Scientist: The target is LptC from Candidatus Nitrosacidococcus, a protein of the lipopolysaccharide export system. The site lies across its strands and adjoining loops, and the starting design is a helical minibinder of 86 residues.

Target sequence: MDNFISTEIDEQGLPHHTLSGPRMVHYSENDVIDVTTPYIVFYQKDISPKWSAISERGLTKGNSDRIFLIGKVVIHQLDENGIEMDDMTIFTRNVRIELEKKYAETSQPTTMLSPSGRTDSVGARLYFNEDRVELISQVKGDYVSTGKP

Starting binder sequence: NEALEMNLEMMELLLSAFENQFENGEKFPDTKEFVEVVKEMVKDPKKKEKIIKKYRKILKRRIKQLKKDPKKNKKEIKELEKELAQ

The predicted pose of the binder on its target:
């Protein structure tokens, strides 16, 4: 399937999330879904797109609520027009997404960029419905170079 | 442990994806993420060994397929045989 978009609707008939990309292949023999450069958008408060995640590859099973984003992963908060915001961006690798919960987890080195600077960690948990990022260990903050002698 | 279970599930999916790519004659995928995760599994040697055995089986199958045209596939065969020897 090429240039696909899949929209999951919640119980109220509103968007829950979307998954899109240039290519998706479903292998019936082992029930693997293999997605090229998957792009996921999570909606908040039933209607507004709020978070996006993209990676080099996505893997899941046909009936699974989990999708694995493989390789480099970039996660953005979205503005009111659905545009990725540079001032809330997370870089990591190999993320497990739990679609129904709107939750992401990684054990890999993670960098969070914000207007106030850069924070690095090993591992992160993201709770998209709460706009919350939890940095797990080895947390180190570096602020934007605004200190003037 | 939750991180170990996440890594195992991801690795089993990657192995299944490698197998699918080989059966469809696709380019051998980048194994960087697989190798990195295997290194972290040292804490569970039984699960690590199971994953490595599946990986070796997939490599052997790919090598057999490539040897049907060894002149065309010489470089990839050499790379895979090196990987299999560890």
């Amino acid at each position: 399937m090429d240039n696909f978009i899949s929209t999951e609707i919640d119980e109220q008939g509103l968007p829950h999330h979307t998954l899109s990309g240039p290519r998706m292949v479903h292998y019936s023999e082992n029930d693997v879904i293999d997605v090229t450069t998957p792009y996921i958008v999570f909606y908040q408060k039933d209607i507004s797109p709020k978070w996006s995640a993209i990676s080099e590859r996505g893997l899941t099973k046909g009936n699974s609520d989990r999708i694995f984003l493989i390789g480099k992963v970039v996660i953005h908060q979205l503005d009111e027009n659905g545009i990725e915001m540079d001032d809330m961006t997370i870089f990591t690798r190999n993320v497990r997404i739990e679609l129904e919960k709107k939750y992401a987890e990684t054990s890999q080195p993670t960098t969070m960029l914000s207007p106030s600077g850069r924070t690095d960690s090993v591992g992160a948990r993201l709770y998209f419905n709460e706009d919350r990022v939890e940095l797990i260990s080895q947390v180190k903050g570096d602020y934007v170079s605004t200190g003037k002698p | 442990n939750e991180a170990l279970e996440m890594n195992l599930e991801m690795m089993e999916l990657l192995l299944s994806a490698f197998e699918n790519q080989f059966e469809n004659g696709e380019k051998f995928p980048d194994t960087k993420e697989f190798v990195e995760v295997v290194k972290e599994m040292v804490k569970d040697p039984k699960k690590k060994e199971k994953i490595i055995k599946k990986y070796r089986k997939i490599l052997k199958r790919r090598i057999k397929q490539l040897k049907k045209d060894p002149k065309k596939n010489k470089k990839e065969i050499k790379e895979l045989e090196k990987e299999l020897a560890q």

How do the two meet?

Colleague: All structures and binding effects here are computed, not measured. The binder's first helix lays Met10, Leu13, Leu14 and Ala17 over a hydrophobic patch formed by target Leu59, Phe68 and Ile70. Its second helix reaches target Arg93 and Gln108. Each step is compared with the baseline, meaning the best design so far.

Scientist: What does N20K, in the first helix, do?

Colleague: Predicted binding is weaker. Binder Asn20 rests against target Tyr27 and hydrogen bonds to Asn30. Lysine swaps that short amide for a long, charged chain, which may disturb the fit, but the variant has no reliable pose to confirm this.

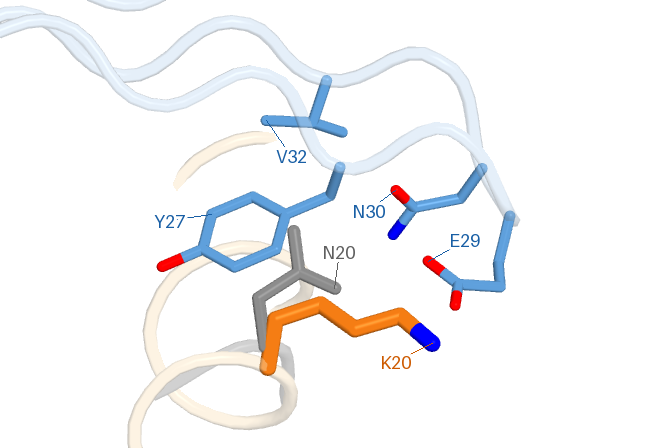
N20K beside target Tyr27, Glu29, Asn30 and Val32, with the old side chain gray, the new one orange and the target residues blue. Dashes in these pictures mark polar contacts in a single prediction; the text goes by what most predictions agree on, which may be fewer bonds.

Scientist: How about Q21D+D44N, in the first helix and a loop?

Colleague: The pair is expected to reduce affinity. Binder Gln21 hydrogen bonds to target Arg57, while binder Asp44 has no lasting contact. An aspartate could in principle pair with that arginine, but the model cannot place this variant with confidence, and neither replacement can be blamed alone.

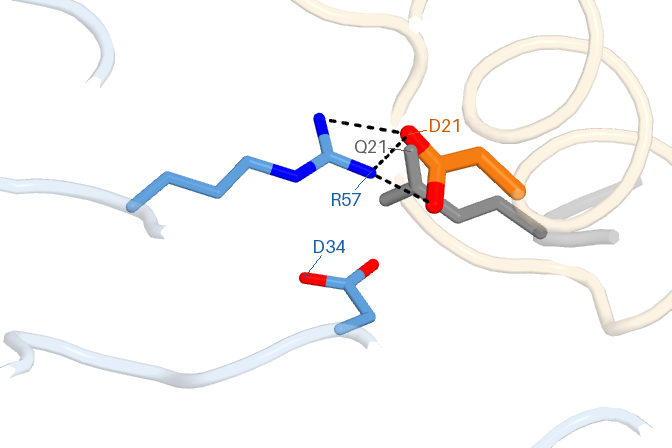
Q21D with target Asp34 and Arg57.

Scientist: And L13R, in the middle of the first helix?

Colleague: That design is far less likely to bind, by the model. Binder Leu13 nestles among target Leu59, Thr60, Lys61 and Phe68. No dependable pose emerges with arginine, plausibly because it would bury a positive charge against hydrophobic side chains and next to a lysine.

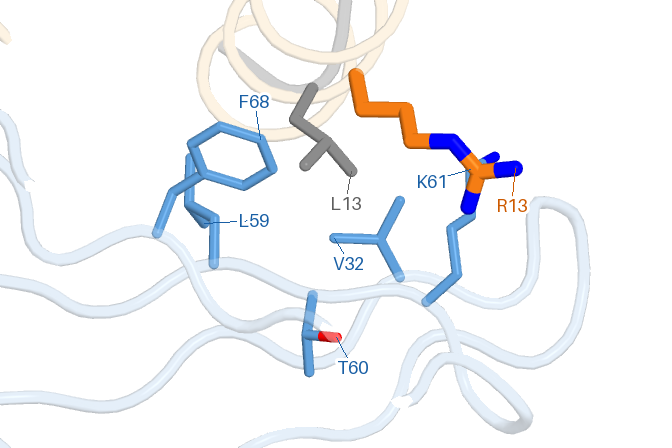
L13R laid onto the earlier design's pose, among target Val32, Leu59, Thr60, Lys61 and Phe68.

Scientist: What happens with N20K+E81K, which includes a replacement in the fourth helix?

Colleague: Predicted binding is about the same, so the baseline stays. Binder Lys20 touches target Tyr27, Glu29 and Asn30, trading the hydrogen bond to Asn30 for a salt bridge with Glu29. Elsewhere, binder Glu2 and Glu9 gain salt bridges to target Arg125 and Arg96, and binder Glu26 hydrogen bonds to target Tyr27. Binder position 81 has no stable contact before or after, so it is unclear why E81K offsets N20K.

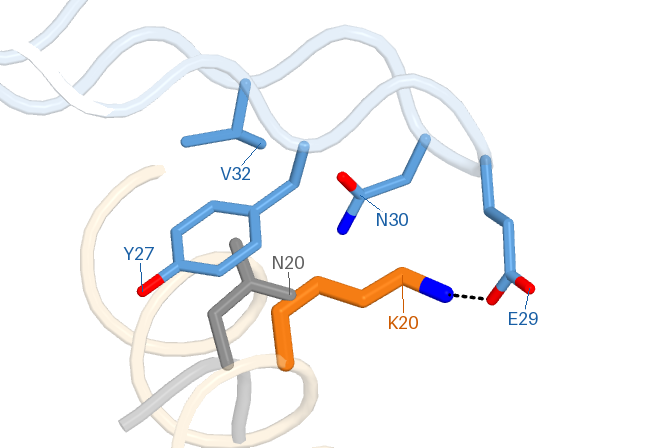
N20K near target Tyr27, Glu29, Asn30 and Val32.

Scientist: The next step is E23D+E40V, across the first two helices. How does it fare?

Colleague: Expected affinity hardly changes, and the pair is not kept. Shortening binder Glu23 removes a close approach to the like-charged target Glu29. Meanwhile, binder Glu40 gives up its hydrogen bond to target Gln108, which valine only grazes. A gain and a loss may cancel, or both may be small.

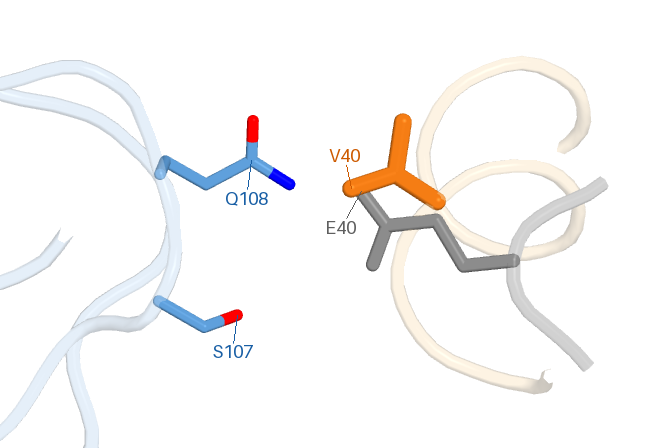
E40V beside target Ser107 and Gln108.

Scientist: What about E2K+N20D, both in the first helix?

Colleague: Predicted binding is much weaker. Binder Glu2 lies near target Glu105, so lysine might relieve a repulsion. At binder position 20, however, aspartate lacks asparagine's hydrogen bond donor and puts a negative charge near target Glu29. That could be the cost, though there is no trustworthy pose and the two effects are not separated.

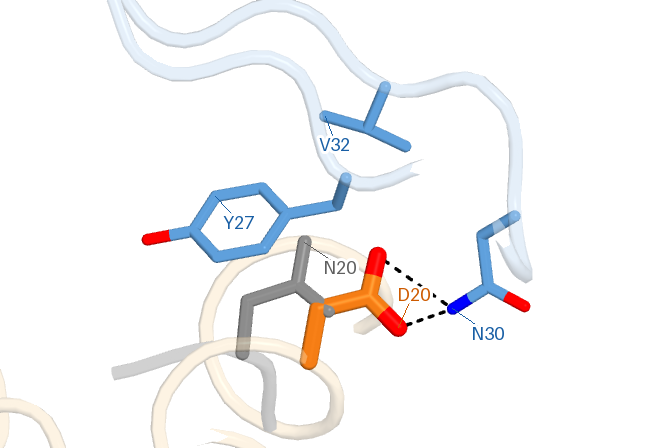
N20D with target Tyr27, Asn30 and Val32.

Scientist: And N20H on its own?

Colleague: It is expected to hurt binding. Histidine can form hydrogen bonds, but its ring is bulkier than an amide and holds its polar atoms differently. It may fail to reproduce binder Asn20's fit against target Tyr27 and Asn30, although its own contacts remain uncertain.

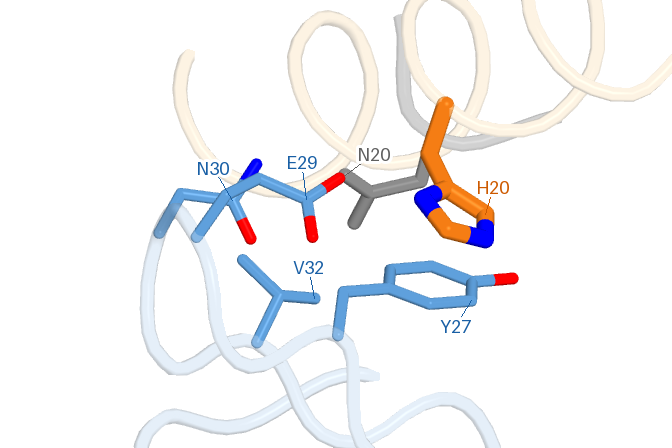
N20H next to target Tyr27, Glu29, Asn30 and Val32.

Scientist: Staying in the first helix, what comes of E2Y+A17G?

Colleague: The design is less likely to bind, by the model. Tyrosine removes the binder's negative charge near target Glu105, while glycine deletes the methyl group that binder Ala17 sets against target Leu59. Glycine also tends to loosen helices. That makes it a reasonable suspect, but with two replacements and no settled pose, the cause stays open.

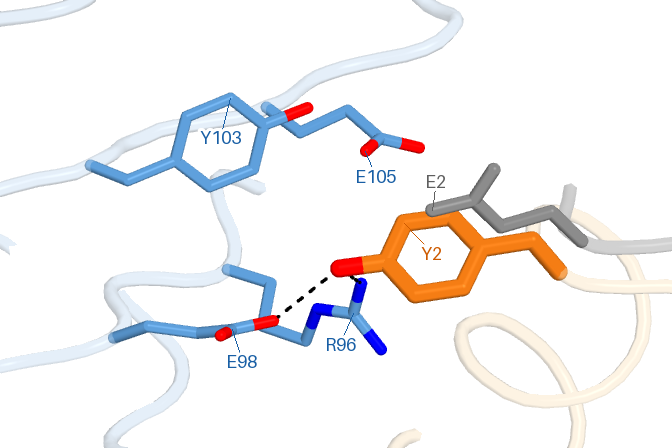
E2Y among target Arg96, Glu98, Tyr103 and Glu105.

Scientist: How does M10V, in the same helix, turn out?

Colleague: It is expected to reduce affinity. Binder Met10 reaches target Phe68, Ile70 and Asn94. Valine is also hydrophobic, but it is shorter, branches near the backbone and suits helices less well. The model finds no clear placement, so lost reach is only an inference.

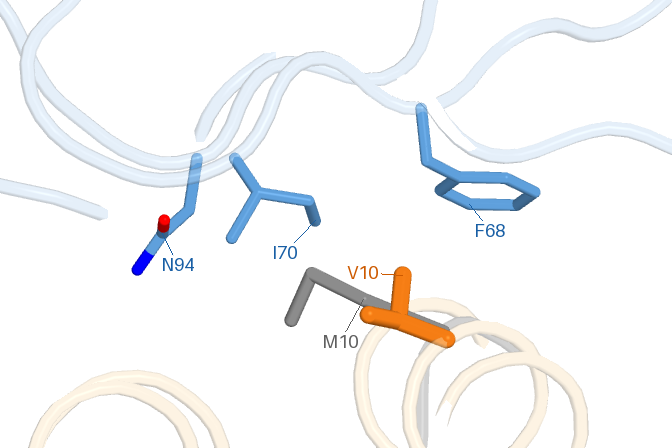
M10V with target Phe68, Ile70 and Asn94.

Scientist: What does E36K+E83A do, in the second and fourth helices?

Colleague: Predicted binding is stronger, and this becomes the baseline. Binder Glu36 only brushes target Arg93, whereas Lys36 lies against it despite their like charges. Binder Glu40 gains a salt bridge with that arginine and a hydrogen bond to target Asn94, and binder Met6 exchanges its contact with target Thr106 for one with Arg66. The benefit may come indirectly through Glu40. Binder position 83 makes no consistent contact either way, but its contribution cannot be excluded.

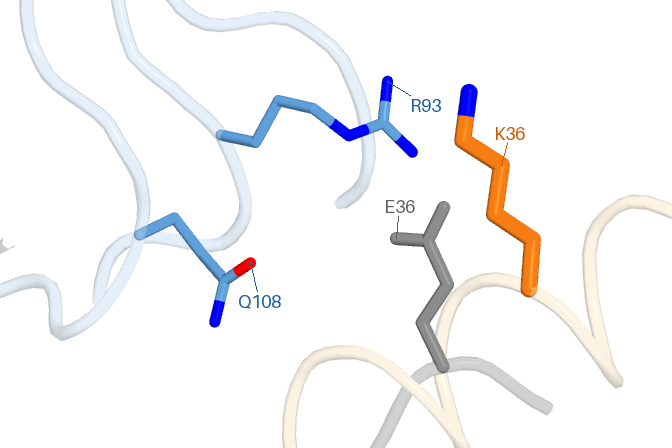
E36K beside target Arg93 and Gln108.

Scientist: From that baseline, what about E26P+E33I, in a loop and the second helix?

Colleague: They are expected to hurt binding badly. Binder Glu26 forms a salt bridge with target Arg23, and binder Glu33 forms one with target Arg93, though it also sits near the negative target Glu56. The variant cannot be placed reliably. Losing both bridges probably outweighs any relief from repulsion, and proline may also reshape the loop.

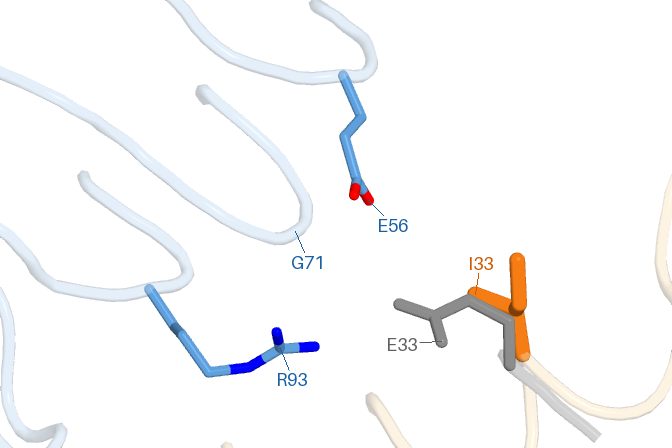
E33I near target Glu56, Gly71 and Arg93.

Scientist: And the first-helix neighbours, M6D+N7H?

Colleague: Predicted binding is essentially unchanged, so neither is carried forward. Binder Met6 leans on target Arg66 and Arg96, and aspartate holds neither despite its complementary charge. Binder His7 adds a hydrogen bond to target Ser107, where Asn7 has no regular partner, perhaps making up the loss.

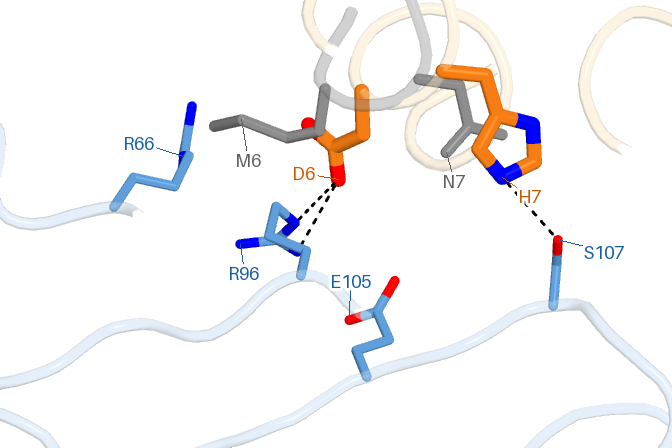
M6D+N7H with target Arg66, Arg96, Glu105 and Ser107.

Scientist: What is the result of L13F+N20R?

Colleague: By the model, binding is far less likely. Phenylalanine keeps binder position 13 hydrophobic, but its rigid ring may not fit leucine's space by target Leu59 and Phe68. Arginine replaces the compact amide that bonds to target Asn30. Either could be responsible, and no convincing pose distinguishes them.

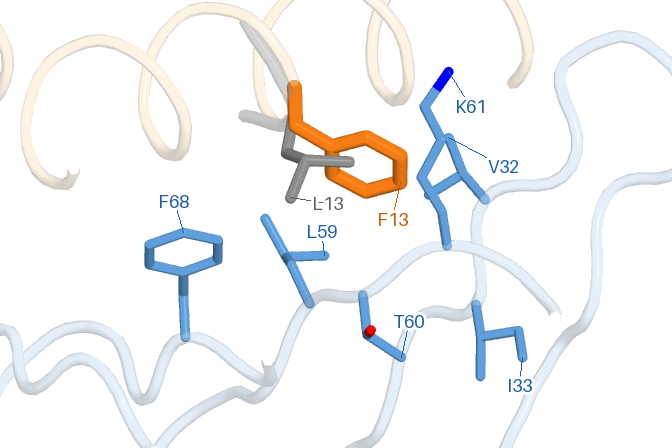
L13F laid onto the earlier design's pose, with target Val32, Ile33, Leu59, Thr60, Lys61 and Phe68.

Scientist: How about A17D+N20R?

Colleague: This pair is expected to reduce affinity sharply. Aspartate puts a charge where binder Ala17 meets target Leu59, and shedding its water there would probably be costly. The Asn20 amide is also gone from the binder. The new contacts are unresolved, and because N20R appears in both this step and the previous one, neither isolates its partner's effect.

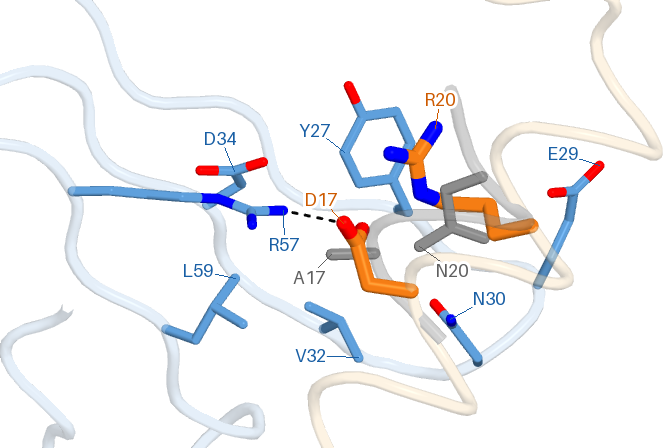
A17D+N20R among target Tyr27, Glu29, Asn30, Val32, Asp34, Arg57 and Leu59.

Scientist: And A17L alone?

Colleague: Predicted binding is far weaker. Binder Ala17 touches just target Leu59, while leucine also reaches Tyr27, Asp34 and Arg57. Binder Gln21 loses its hydrogen bond to target Arg57, and binder Glu40 loses its packing against target Gln108, although binder Asn7 gains a bond to target Ser107. The larger side chain may crowd charged groups and shift the helix. Touching more of the target need not mean fitting it better.

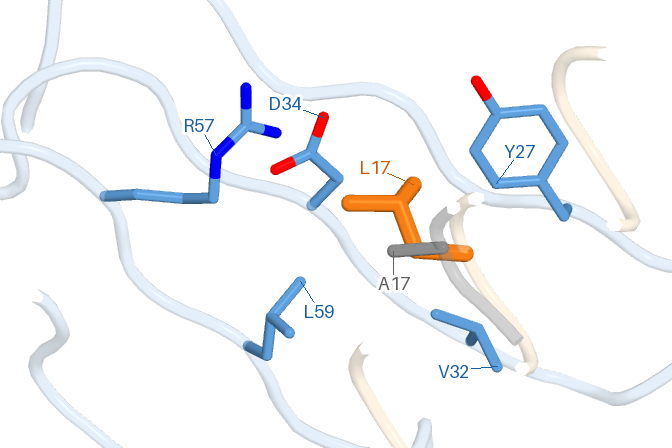
A17L with target Tyr27, Val32, Asp34, Arg57 and Leu59.

Scientist: What follows from M10Q+E40D?

Colleague: A large drop in affinity is expected. Binder Gln10 still meets target Phe68 and Ile70, but offers them a polar amide and no longer reaches Asn94. The shorter binder Asp40 keeps none of glutamate's contacts with target Arg93, Asn94 and Gln108. Binder Glu33 also loses its bridge to target Arg93, and binder Met41 leaves target Asn94 and Gln108. The second helix seems to lose its hold, though both replacements may contribute.

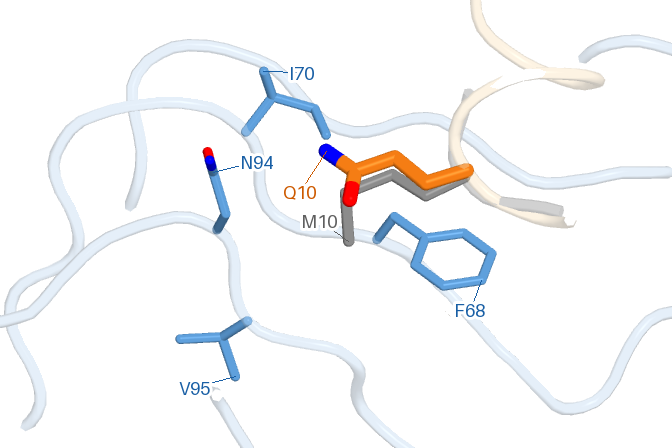
M10Q beside target Phe68, Ile70, Asn94 and Val95.

Scientist: Where does S16K+Q21A, in the first helix, lead?

Colleague: It is expected to enhance affinity, and both replacements join the baseline. Binder Ser16 scarcely reaches target Asn30 and Val32, whereas lysine's long chain lies against both, despite approaching the positive target Lys61. Binder Ala21 gives up glutamine's hydrogen bond to target Arg57, so that bond is dispensable here. Added packing may explain the gain, as may the helix-favoring nature of both new residues.

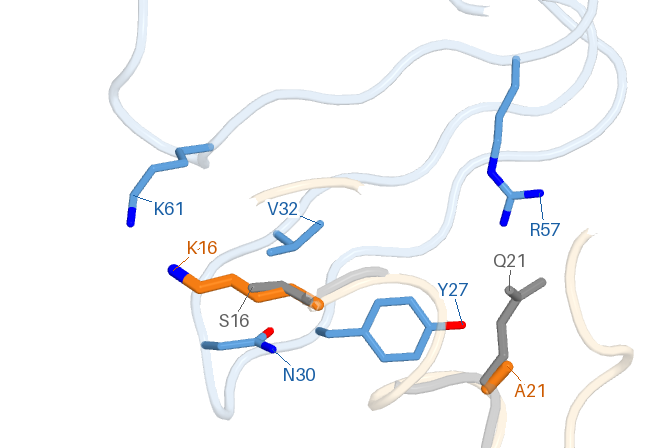
S16K+Q21A with target Tyr27, Asn30, Val32, Arg57 and Lys61.

Scientist: What about N20V+M41Q, in the first and second helices?

Colleague: The model makes this design much less likely to bind. Valine's side chain cannot replace binder Asn20's hydrogen bond to target Asn30, and glutamine is more polar than binder Met41, which sits against target Asn94 and Gln108. Both helices may suffer, but there is no firm pose to show how.

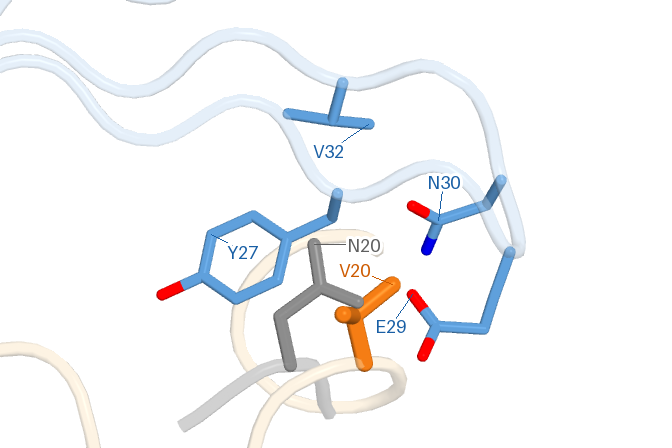
N20V laid onto the earlier design's pose, near target Tyr27, Glu29, Asn30 and Val32.

Scientist: And V38L, in the second helix?

Colleague: It is expected to help binding, and it is kept. Neither side chain at binder position 38 makes sustained contact with the target, and binder Leu14 even loses a contact with target Ile70. The contacts do not explain the gain. Leucine may stabilize the helix or improve the binder's internal packing.

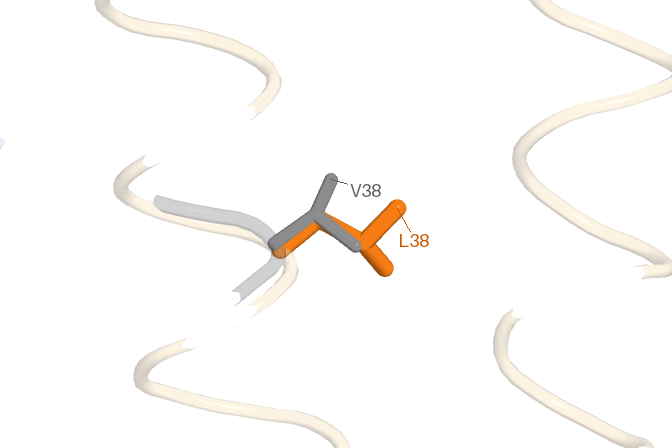
V38L in the binder, with no target residue close enough to be drawn.

Scientist: Which design is best overall?

Colleague: The one carrying S16K+Q21A+E36K+V38L+E83A. Its predicted binding is far stronger than the starting design's, and its interface is modelled with confidence.

Final binder sequence: NEALEMNLEMMELLLKAFENAFENGEKFPDTKEFVKVLKEMVKDPKKKEKIIKKYRKILKRRIKQLKKDPKKNKKEIKELEKALAQ

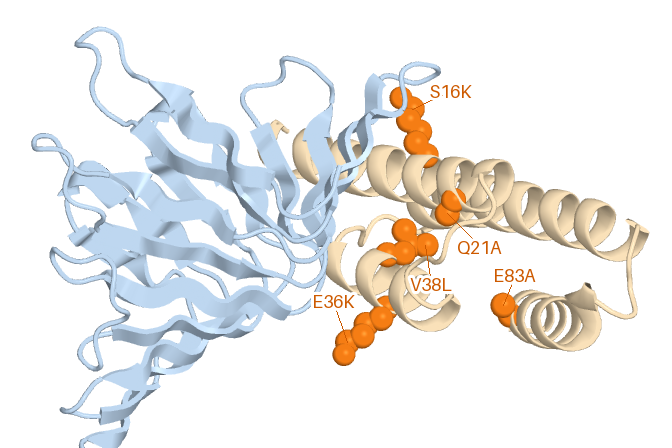
The whole final complex, with the target pale blue, the binder pale orange and the side chains that differ from the start as orange spheres.

Scientist: So what does this target want from a binder?

Colleague: The predictions favor a closely sized hydrophobic face over target Leu59, Phe68 and Ile70: long, flexible Met10, leucines at 13 and 14, and small Ala17. Beside it, they favor binder Asn20 against target Tyr27 and Asn30, and no variant replacing that amide improves on its baseline.

Around this core, binder Glu9 pairs with target Arg66, Glu26 with target Arg23, and Glu33 and Glu40 with target Arg93, while binder Met41 covers target Asn94 and Gln108. Binder Lys16 and Lys36 add packing despite nearby positive charges, though each is favored only as part of a pair. Leu38 is favored without touching the target.

The predictions argue against arginine at binder position 13, extra bulk at 17 and a short, branched residue at 10. Less directly, paired replacements warn against glycine or aspartate at 17, removing the glutamates at 26 and 33, and shortening Glu40 once it engages target Arg93.